# Fitting a Minibinder to a Streptomyces DUF4254 Protein

A tryptophan stands out on this target, lying on a helix beside a phenylalanine and a second tryptophan to form a broad aromatic patch. The target is a DUF4254 domain-containing protein from Streptomyces, and the design is a 70-residue minibinder with two helices joined by a loop. All structures and binding outcomes here come from prediction, and none has been measured.

Target sequence: MTLNTPLPFDIETMRTTAHRLLADTAEPPTPDELQTLTLQLRGHLMLAIPDVETATQAVPEDTEARAAALACISEARRHMGVEPTRSLPTAIAHAQRLARSLDALCRQYEALNCGQVTGDHWSPAQLAFRRWAIHTTKCRICRTDDSHCDRSRRLGNHWNQLRRNPPTTAGTPAPAAAVRRCGRDG

Starting binder: SLLSFLNKEEYVIFGSYELNQVATLYEKLLIKKDIDKPNVKAFKKVMEETLEYFFKLFKERILKYRKKQQ

Folding the sequences together gives this model.
């Protein structure tokens, strides 16, 4: 259980899911397990693709790493568009393609972020958005109505203020940009 | 769906991981499109579209948690 490390993208969990199918010692999945793995892989890809895409935009267009990451994104989207089949061997092959795309996206994300993916350094804006998101799942008005309650509006406004005007971090200065992780502009 | 399946405590313990990932997806969409205000209905739609991929995992984890609480 990972509730104490609420990462936006848990690379370790994503890799574990992919490696269940891709490891040299992987046992063939049962049909029920395969269905679960396929749903998990598709969900992970839905989350990973935008993060890798965002990471590519912080890198110059002519960089080899950016080109490789964009190719991985394109391939992952193509595999996501394929309808699952009823044949077990074909369904296993499909799940393996999804797993390979996910594993590749995890590698690209790490390469673009110098190998560190962590939620322990969420920005103030990212934290504010999490407070808004959590509120929408707990508040009876937000859960049952498409209207914003007053607290939802205030939390959303606070998020927008922080993303537009990020606070300057006290303490050890960050190189170049306050949100740089591995030489990326923030 | 998952939001109606979880109570608030279960969300904190088991749902927050995947819901945080969905929140990250929606936050990045808002930034990419330069939208100033998150919309509850749009967030619910994104959440519903992605939660079918996690539904079985969440259900199994929640059922194990509920058994331990008995």
């Amino acid at each position: 259980m990972t509730l104490n490390t609420p990462l936006p993208f848990d690379i370790e969990t994503m890799r574990t899911t992919a490696h269940r199918l891709l490891a040299d010692t992987a046992e063939p999945p049962t049909p029920d397990e395969l269905q679960t793995l396929t749903l998990q892989l598709r969900g992970h890809l839905m989350l990973a693709i935008p993060d890798v895409e965002t990471a590519t935009q912080a890198v110059p267009e002519d960089t080899e790493a950016r080109a490789a990451a964009l190719a991985c994104i394109s391939e992952a989207r193509r595999h996501m568009g394929v309808e699952p089949t009823r044949s077990l061997p074909t369904a296993i092959a499909h799940a393996q393609r999804l797993a390979r795309s996910l594993d590749a996206l995890c590698r690209q994300y790490e390469a673009l972020n110098c190998g560190q993916v962590t939620g322990d350094h969420w920005s103030p804006a990212q934290l504010a958005f999490r407070r808004w998101a959590i509120h929408t799942t707990k508040c009876r008005i937000c859960r049952t109505d498409d209207s914003h309650c007053d607290r939802s509006r205030r939390l959303g406004n606070h998020w927008n203020q922080l993303r537009r005007n990020p606070p300057t971090t006290a303490g050890t200065p960050a190189p170049a940009a306050a949100v740089r992780r591995c030489g990326r502009d923030g | 769906s998952l939001l109606s399946f979880l109570n608030k405590e279960e969300y904190v313990i088991f749902g927050s991981y995947e819901l945080n990932q969905v929140a990250t997806l929606y936050e990045k969409l808002l930034i990419k499109k330069d939208i100033d205000k998150p919309n509850v209905k749009a967030f619910k739609k994104v959440m519903e579209e992605t939660l079918e991929y996690f539904f079985k995992l969440f259900k199994e984890r929640i059922l194990k948690y509920r058994k331990k609480q008995q």

Each candidate makes one or more substitutions in the baseline, the best binder so far, and is compared with it.

## 1. Tyr17→Arg/Tyr53→Glu

Binder Tyr17, in the first helix, grazes target Thr13, while binder Tyr53, in the second, has no stable partner on the target. What happens when both rings give way to charges?

Result: Predicted affinity is about the same, and the baseline stays. The binder shifts, with Arg17 brushing target Tyr109 and Asn113 and binder Gln21 resting against target Ala58. Neither tyrosine appears essential at this stage.

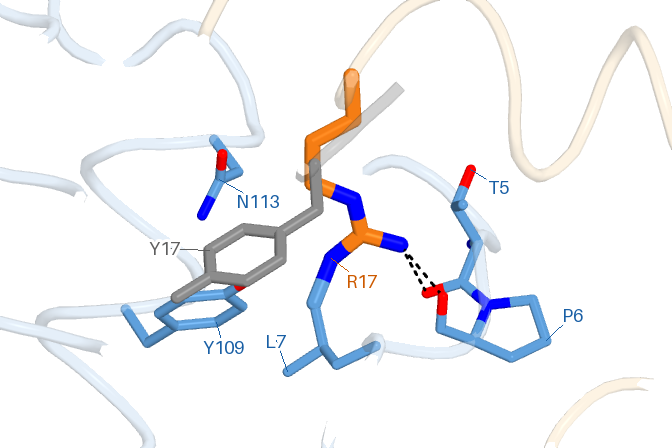
Tyr17→Arg, with the old side chain in gray, the new one in orange, and target residues including Leu7, Tyr109 and Asn113 in blue. Dashes in these pictures mark polar contacts in a single prediction; a bond that most other predictions lack is treated as absent in the text.

## 2. Ser16→Ala

Ser16, in the binder's first helix, makes no lasting contact with the target. Alanine generally suits a helix better than serine does, but does that matter here?

Result: The substitution is predicted to be neutral and is not kept. The pose moves, yet alanine finds no partner either. Any benefit to the helix seems too small to show.

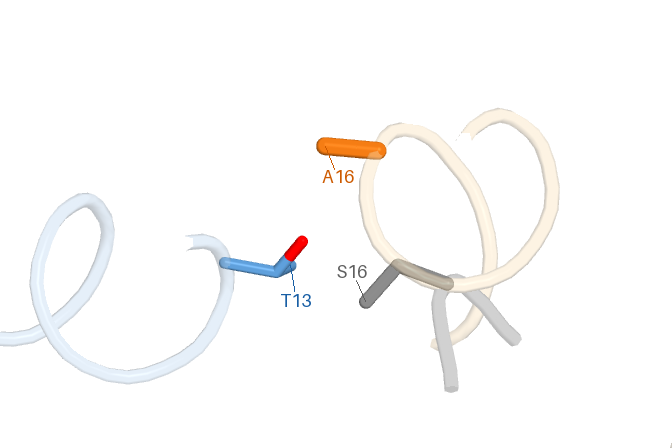
Ser16→Ala, shown with target Thr13.

## 3. Met47→Val

Met47, in the binder's second helix, only just reaches target Thr137. Can a shorter, branched hydrophobic residue stand in?

Result: The modelled interaction gets much weaker, with no reliable placement of the binder, so methionine stays. Its faint contact does not explain so large a loss. Valine may suit the helix poorly or disturb the binder's internal packing.

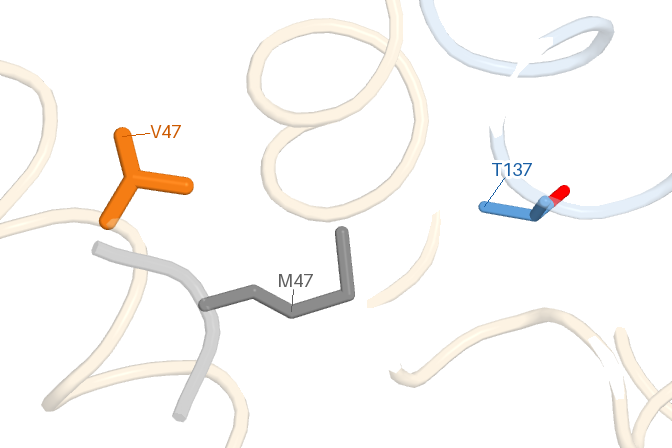
Met47→Val, shown with target Thr137.

## 4. Val12→Tyr

Val12, in the binder's first helix, has no consistent contact with the target. What does a large aromatic side chain do in its place?

Result: Tyrosine is predicted to be tolerated, without advantage, and the baseline is unchanged. In a shifted pose it lies against target Lys138, while binder Phe58 meets target Leu39. New contacts evidently need not add up to a better interface.

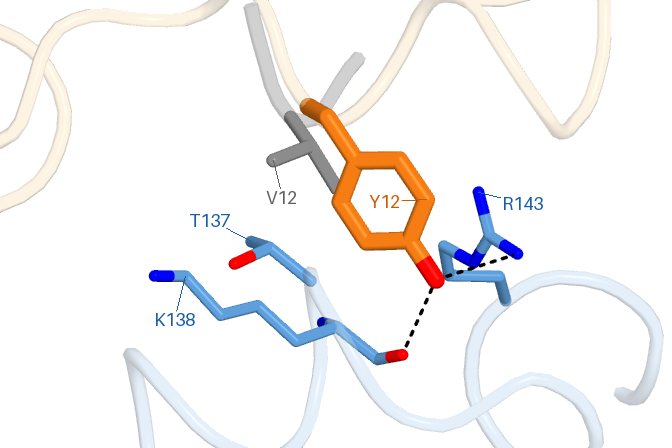
Val12→Tyr, with target Thr137, Lys138 and Arg143.

## 5. Ile13→Ala

The next binder residue along the helix, Ile13, also lacks a steady partner on the target. What follows from trimming it to a methyl group?

Result: Predicted affinity is higher, and this candidate becomes the baseline. The binder repositions, and Ala13 settles against Gly43 in a target helix. Binder Glu9 gains packing and a salt bridge with target Arg42, and binder Glu10 meets target Met46. Glycine has no side chain, so a small residue opposite probably lets the helices approach closely enough for these neighbours to engage.

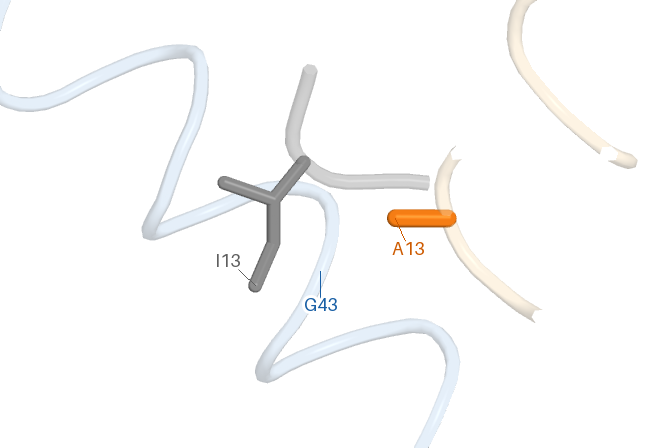
Ile13→Ala, shown with target Gly43.

## 6. Pro38→Met/Gln69→Tyr

Pro38, in the binder's loop, nestles among target Phe129, Trp132, Gly156 and Trp159. Binder Gln69, near the end of the second helix, hydrogen-bonds to target Arg77. How do larger side chains fare at these sites?

Result: The pair is predicted to be severely damaging and is dropped. No dependable bound structure emerges. Losing the fit of proline's compact ring against the aromatic patch is a plausible cause, although this candidate cannot separate the two substitutions.

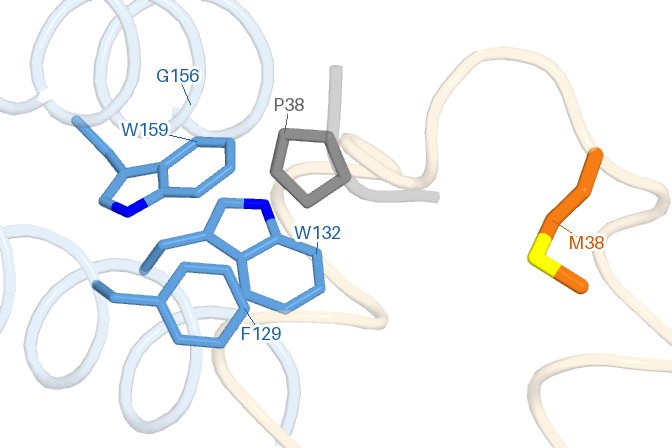
Pro38→Met, with target Phe129, Trp132, Gly156 and Trp159.

## 7. Leu30→Ile/Phe43→Ile

Leu30, in the binder's first helix, lies against target Phe129 and Trp159. Phe43, in its second, touches target Trp132 and Ala133. Is isoleucine, also hydrophobic, interchangeable with them?

Result: Predicted affinity is far lower, the binding position becomes uncertain, and the baseline stands. The aromatic patch probably selects for shape as well as hydrophobicity: isoleucine branches nearer the backbone than leucine and lacks phenylalanine's flat face. Either substitution, or both, could be responsible.

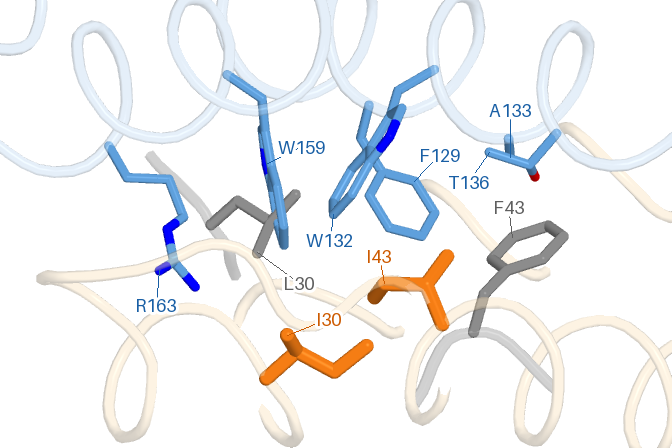
Leu30→Ile/Phe43→Ile, with target residues including Phe129, Trp132, Ala133 and Trp159.

## 8. Pro38→Phe/Asn39→Phe

In the binder's loop, Pro38 sits on the target's aromatic patch and Asn39 skims target Trp132. What if the loop offers two aromatic rings of its own?

Result: This candidate is predicted to be strongly deleterious and is set aside, having yielded no trustworthy pose. Aromatic rings can stack only where there is room and a suitable angle. These may crowd the site or reshape the loop.

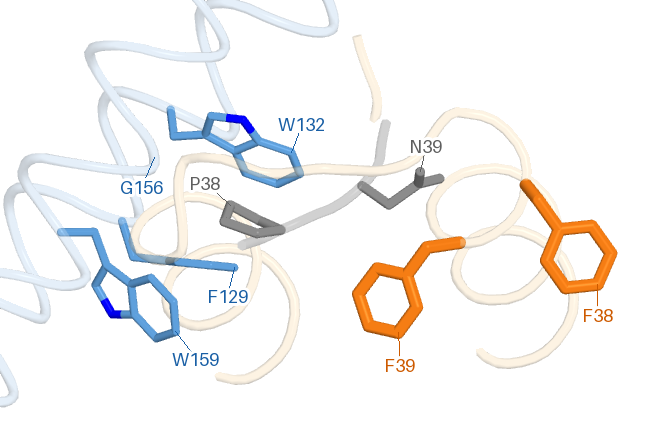
Pro38→Phe/Asn39→Phe, with target Phe129, Trp132, Gly156 and Trp159.

## 9. Leu25→Ile/Asn39→Tyr

Leu25, in the binder's first helix, rests on target Leu3, and binder Asn39 lightly touches target Trp132. With the loop's proline left in place, how does this pair behave?

Result: The modelled interaction becomes far weaker, its geometry is unresolved, and neither substitution is kept. Both candidates with a ring at binder position 39 fare badly, which suggests that the loop may need the backbone turns asparagine readily adopts. Neither tests that position alone, however, and isoleucine could contribute here.

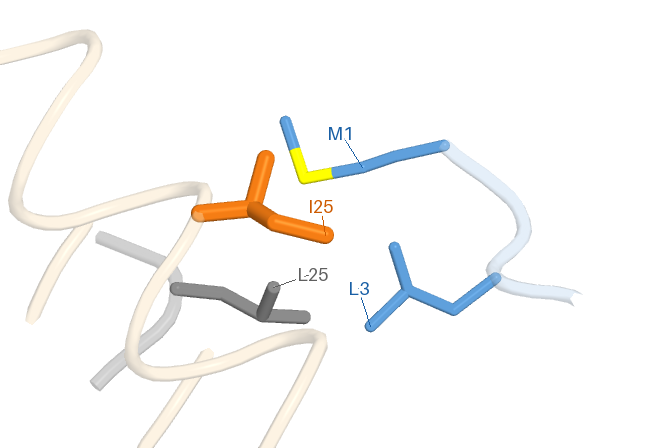
Leu25→Ile, with target Met1 and Leu3.

## 10. Gly15→Lys/Leu29→Ala

Gly15 and Leu29 both belong to the binder's first helix, and neither holds a contact with the target. Does changing them make a difference?

Result: The pair is predicted to be beneficial and joins Ala13 in the baseline. Neither new residue engages the target steadily. Elsewhere, binder Val40 now touches target His148, while binder Tyr65 meets target Ile49 and forms a backbone hydrogen bond with target Arg77. The effect therefore looks indirect. Replacing a flexible glycine may steady the helix, but the credit cannot be assigned to either substitution alone.

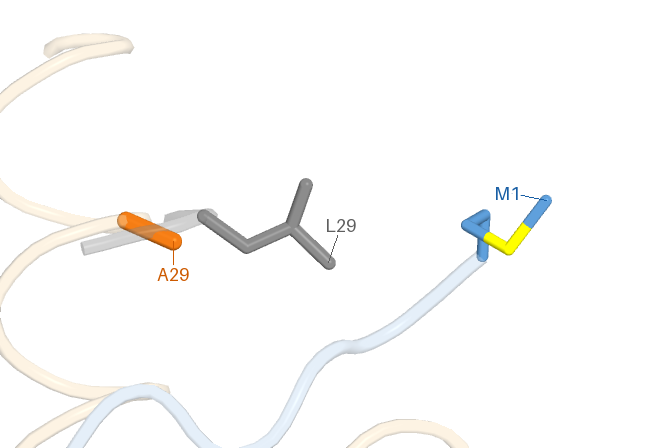
Leu29→Ala, shown with target Met1.

## 11. Pro38→Lys

Binder Pro38 still lies among target Phe129, Trp132, Gly156 and Trp159, and it also has a backbone hydrogen bond with target His148. Lysine's positive charge can attract aromatic faces, so how does it fare in this loop?

Result: Predicted affinity is much lower, no convincing complex forms, and proline is retained. This time position 38 is tested alone. Together with the methionine and phenylalanine candidates, it suggests that proline supplies a compact fit and a constrained backbone that these longer side chains cannot reproduce.

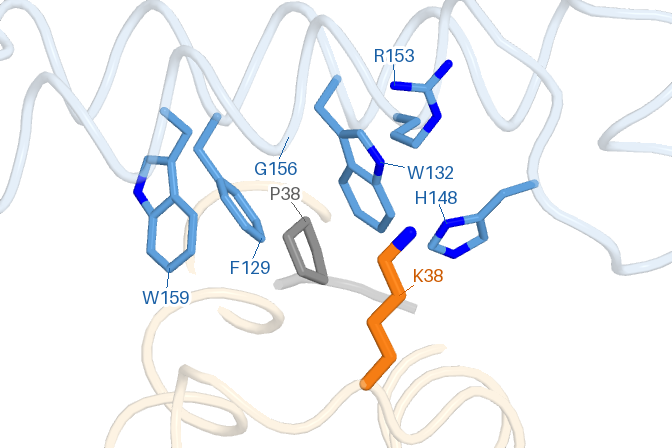
Pro38→Lys, with target residues including Phe129, Trp132, His148 and Trp159.

## 12. Gln69→Met

At the end of the binder's second helix, Gln69 leans on target Arg77 and hydrogen-bonds to both its side chain and its backbone. What comes of a nonpolar residue of similar length?

Result: The modelled interaction holds about level, so the baseline remains. Met69 lies against target Arg77 and Met80. Binder Asn20 gains a hydrogen bond to target Asp10, and binder Val40 trades target His148 for Trp132. Meanwhile, target Arg77 loses its hydrogen bond with binder Tyr65 and has the like charge of binder Lys68 nearby. The gains and losses plausibly cancel.

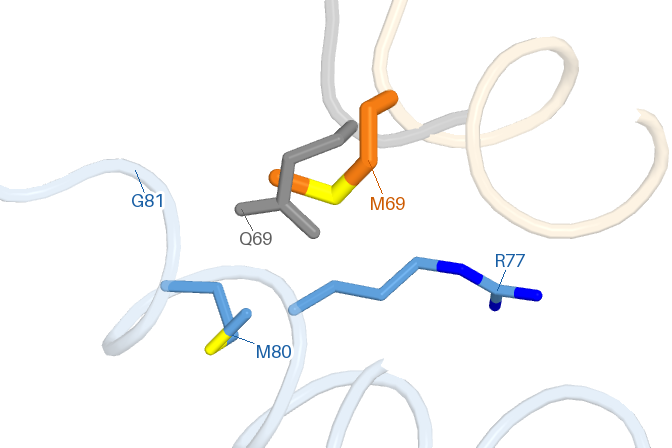
Gln69→Met, with target Arg77, Met80 and Gly81.

## 13. Lys44→Met/Leu57→Glu

Binder Lys44 hydrogen-bonds to the backbone of target Cys142 and Arg143, rests against that arginine, and forms a salt bridge with target Asp146. Leu57, also in the binder's second helix, has no regular target contact. What happens when one site loses a charge and the other gains one?

Result: The combination is predicted to be neutral and is not adopted. Met44 finds target Thr136 and Thr137, Glu57 reaches target Pro6, and binder Val40 leaves target His148. New packing may offset the lost polar bonds, which are often worth little where water competes for them.

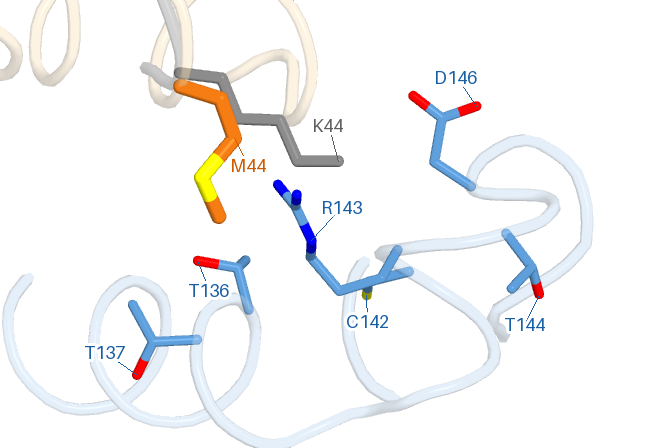
Lys44→Met, with target residues including Thr136, Thr137, Arg143 and Asp146.

## 14. Lys37→Ser

Lys37, just before the proline in the binder's loop, makes only glancing contact with target Asn157. Will a small polar residue serve here?

Result: Serine is predicted to be highly damaging, leaving the binder without a well-defined position, and lysine stays. Direct contacts do not account for this. The loop's shape or charge balance may depend on the lysine.

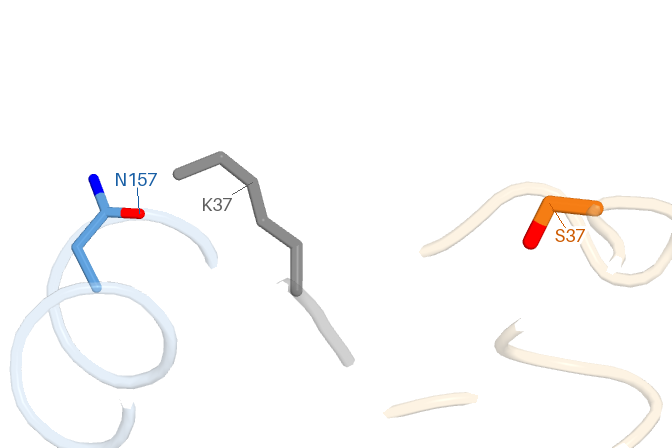
Lys37→Ser, shown with target Asn157.

## 15. Thr50→Asn

Thr50, in the binder's second helix, keeps no contact with the target. What is the effect of exchanging one polar side chain for another?

Result: Predicted affinity is essentially unchanged, and the baseline keeps threonine. Asn50 just brushes target Leu3, probably too lightly to matter.

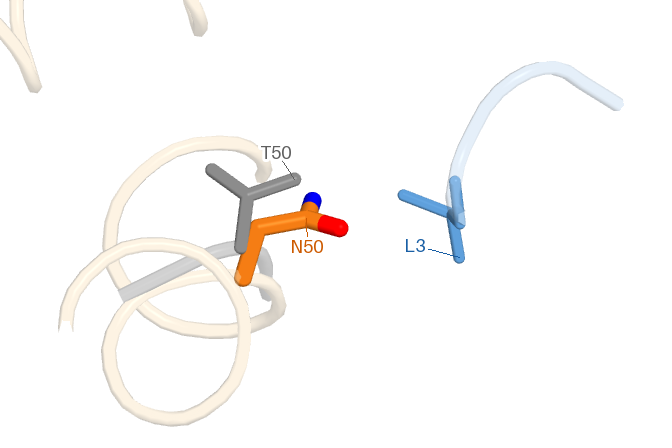
Thr50→Asn, shown with target Leu3.

## 16. Lys68→Ser

Lys68, late in the binder's second helix, lies against target Glu53 and Arg77 and forms a salt bridge with the glutamate. How does a short, uncharged side chain compare?

Result: The substitution is predicted to be tolerated, but brings no gain and is not carried forward. Ser68 touches target Arg77 and hydrogen-bonds to it, while binder Tyr65 and Gln69 lose their backbone-mediated hydrogen bonds with that arginine. The new bond, with less positive charge beside the arginine, may compensate for these losses and the missing salt bridge.

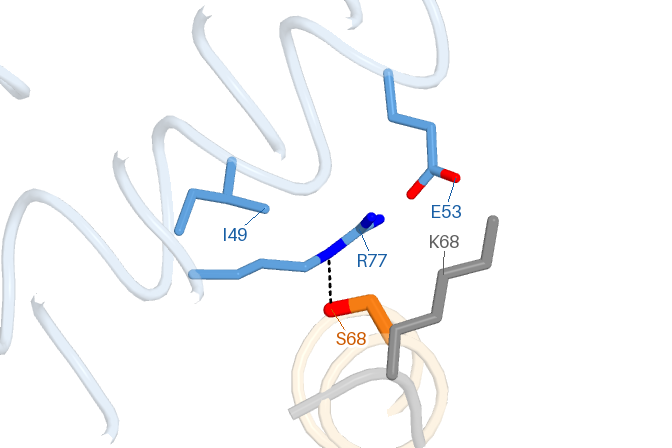
Lys68→Ser, with target Ile49, Glu53 and Arg77.

## What does this target want from a binder?

The best design is candidate 10, which carries Ile13→Ala/Gly15→Lys/Leu29→Ala. Its predicted affinity is far higher than that of the starting binder, and its interface is modelled with confidence.

Final binder: SLLSFLNKEEYVAFKSYELNQVATLYEKALIKKDIDKPNVKAFKKVMEETLEYFFKLFKERILKYRKKQQ

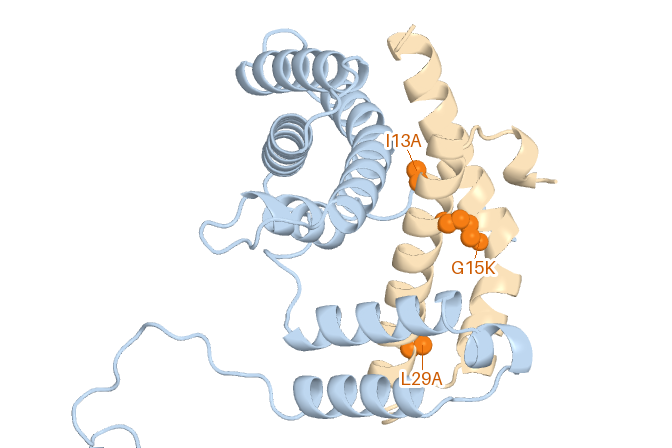
The whole final complex, with the target in pale blue, the binder in pale orange, and side chains that differ from the start as orange spheres.

The predictions favor a closely fitted cover for the target's Phe129, Trp132 and Trp159. Binder Pro38 is central, supported by Ala23, Tyr26, Leu30 and Phe43, while binder Glu27 hydrogen-bonds to target Trp159. Beside them, the acidic binder residues Asp34 and Asp36 pair with target Arg163 and Arg164, although no candidate tests those salt bridges.

At a second patch, the predictions favor a small residue at binder position 13, opposite target Gly43, with binder Glu9 reaching target Arg42. Hydrophobic binder residues Tyr17, Phe58, Ile62 and Tyr65 cover the area around target Met46 and Leu47. Away from the interface, binder Lys15 and Ala29 are favored as a pair. The polar contacts at binder positions 44, 68 and 69 appear replaceable when other contacts form.

The predictions argue against replacing binder Pro38, shortening Lys37 to serine or exchanging Met47 for valine. They also disfavor isoleucine at binder positions 30 and 43 together and, less certainly, an aromatic residue at 39. A residue that makes little contact with the target is not necessarily free to change.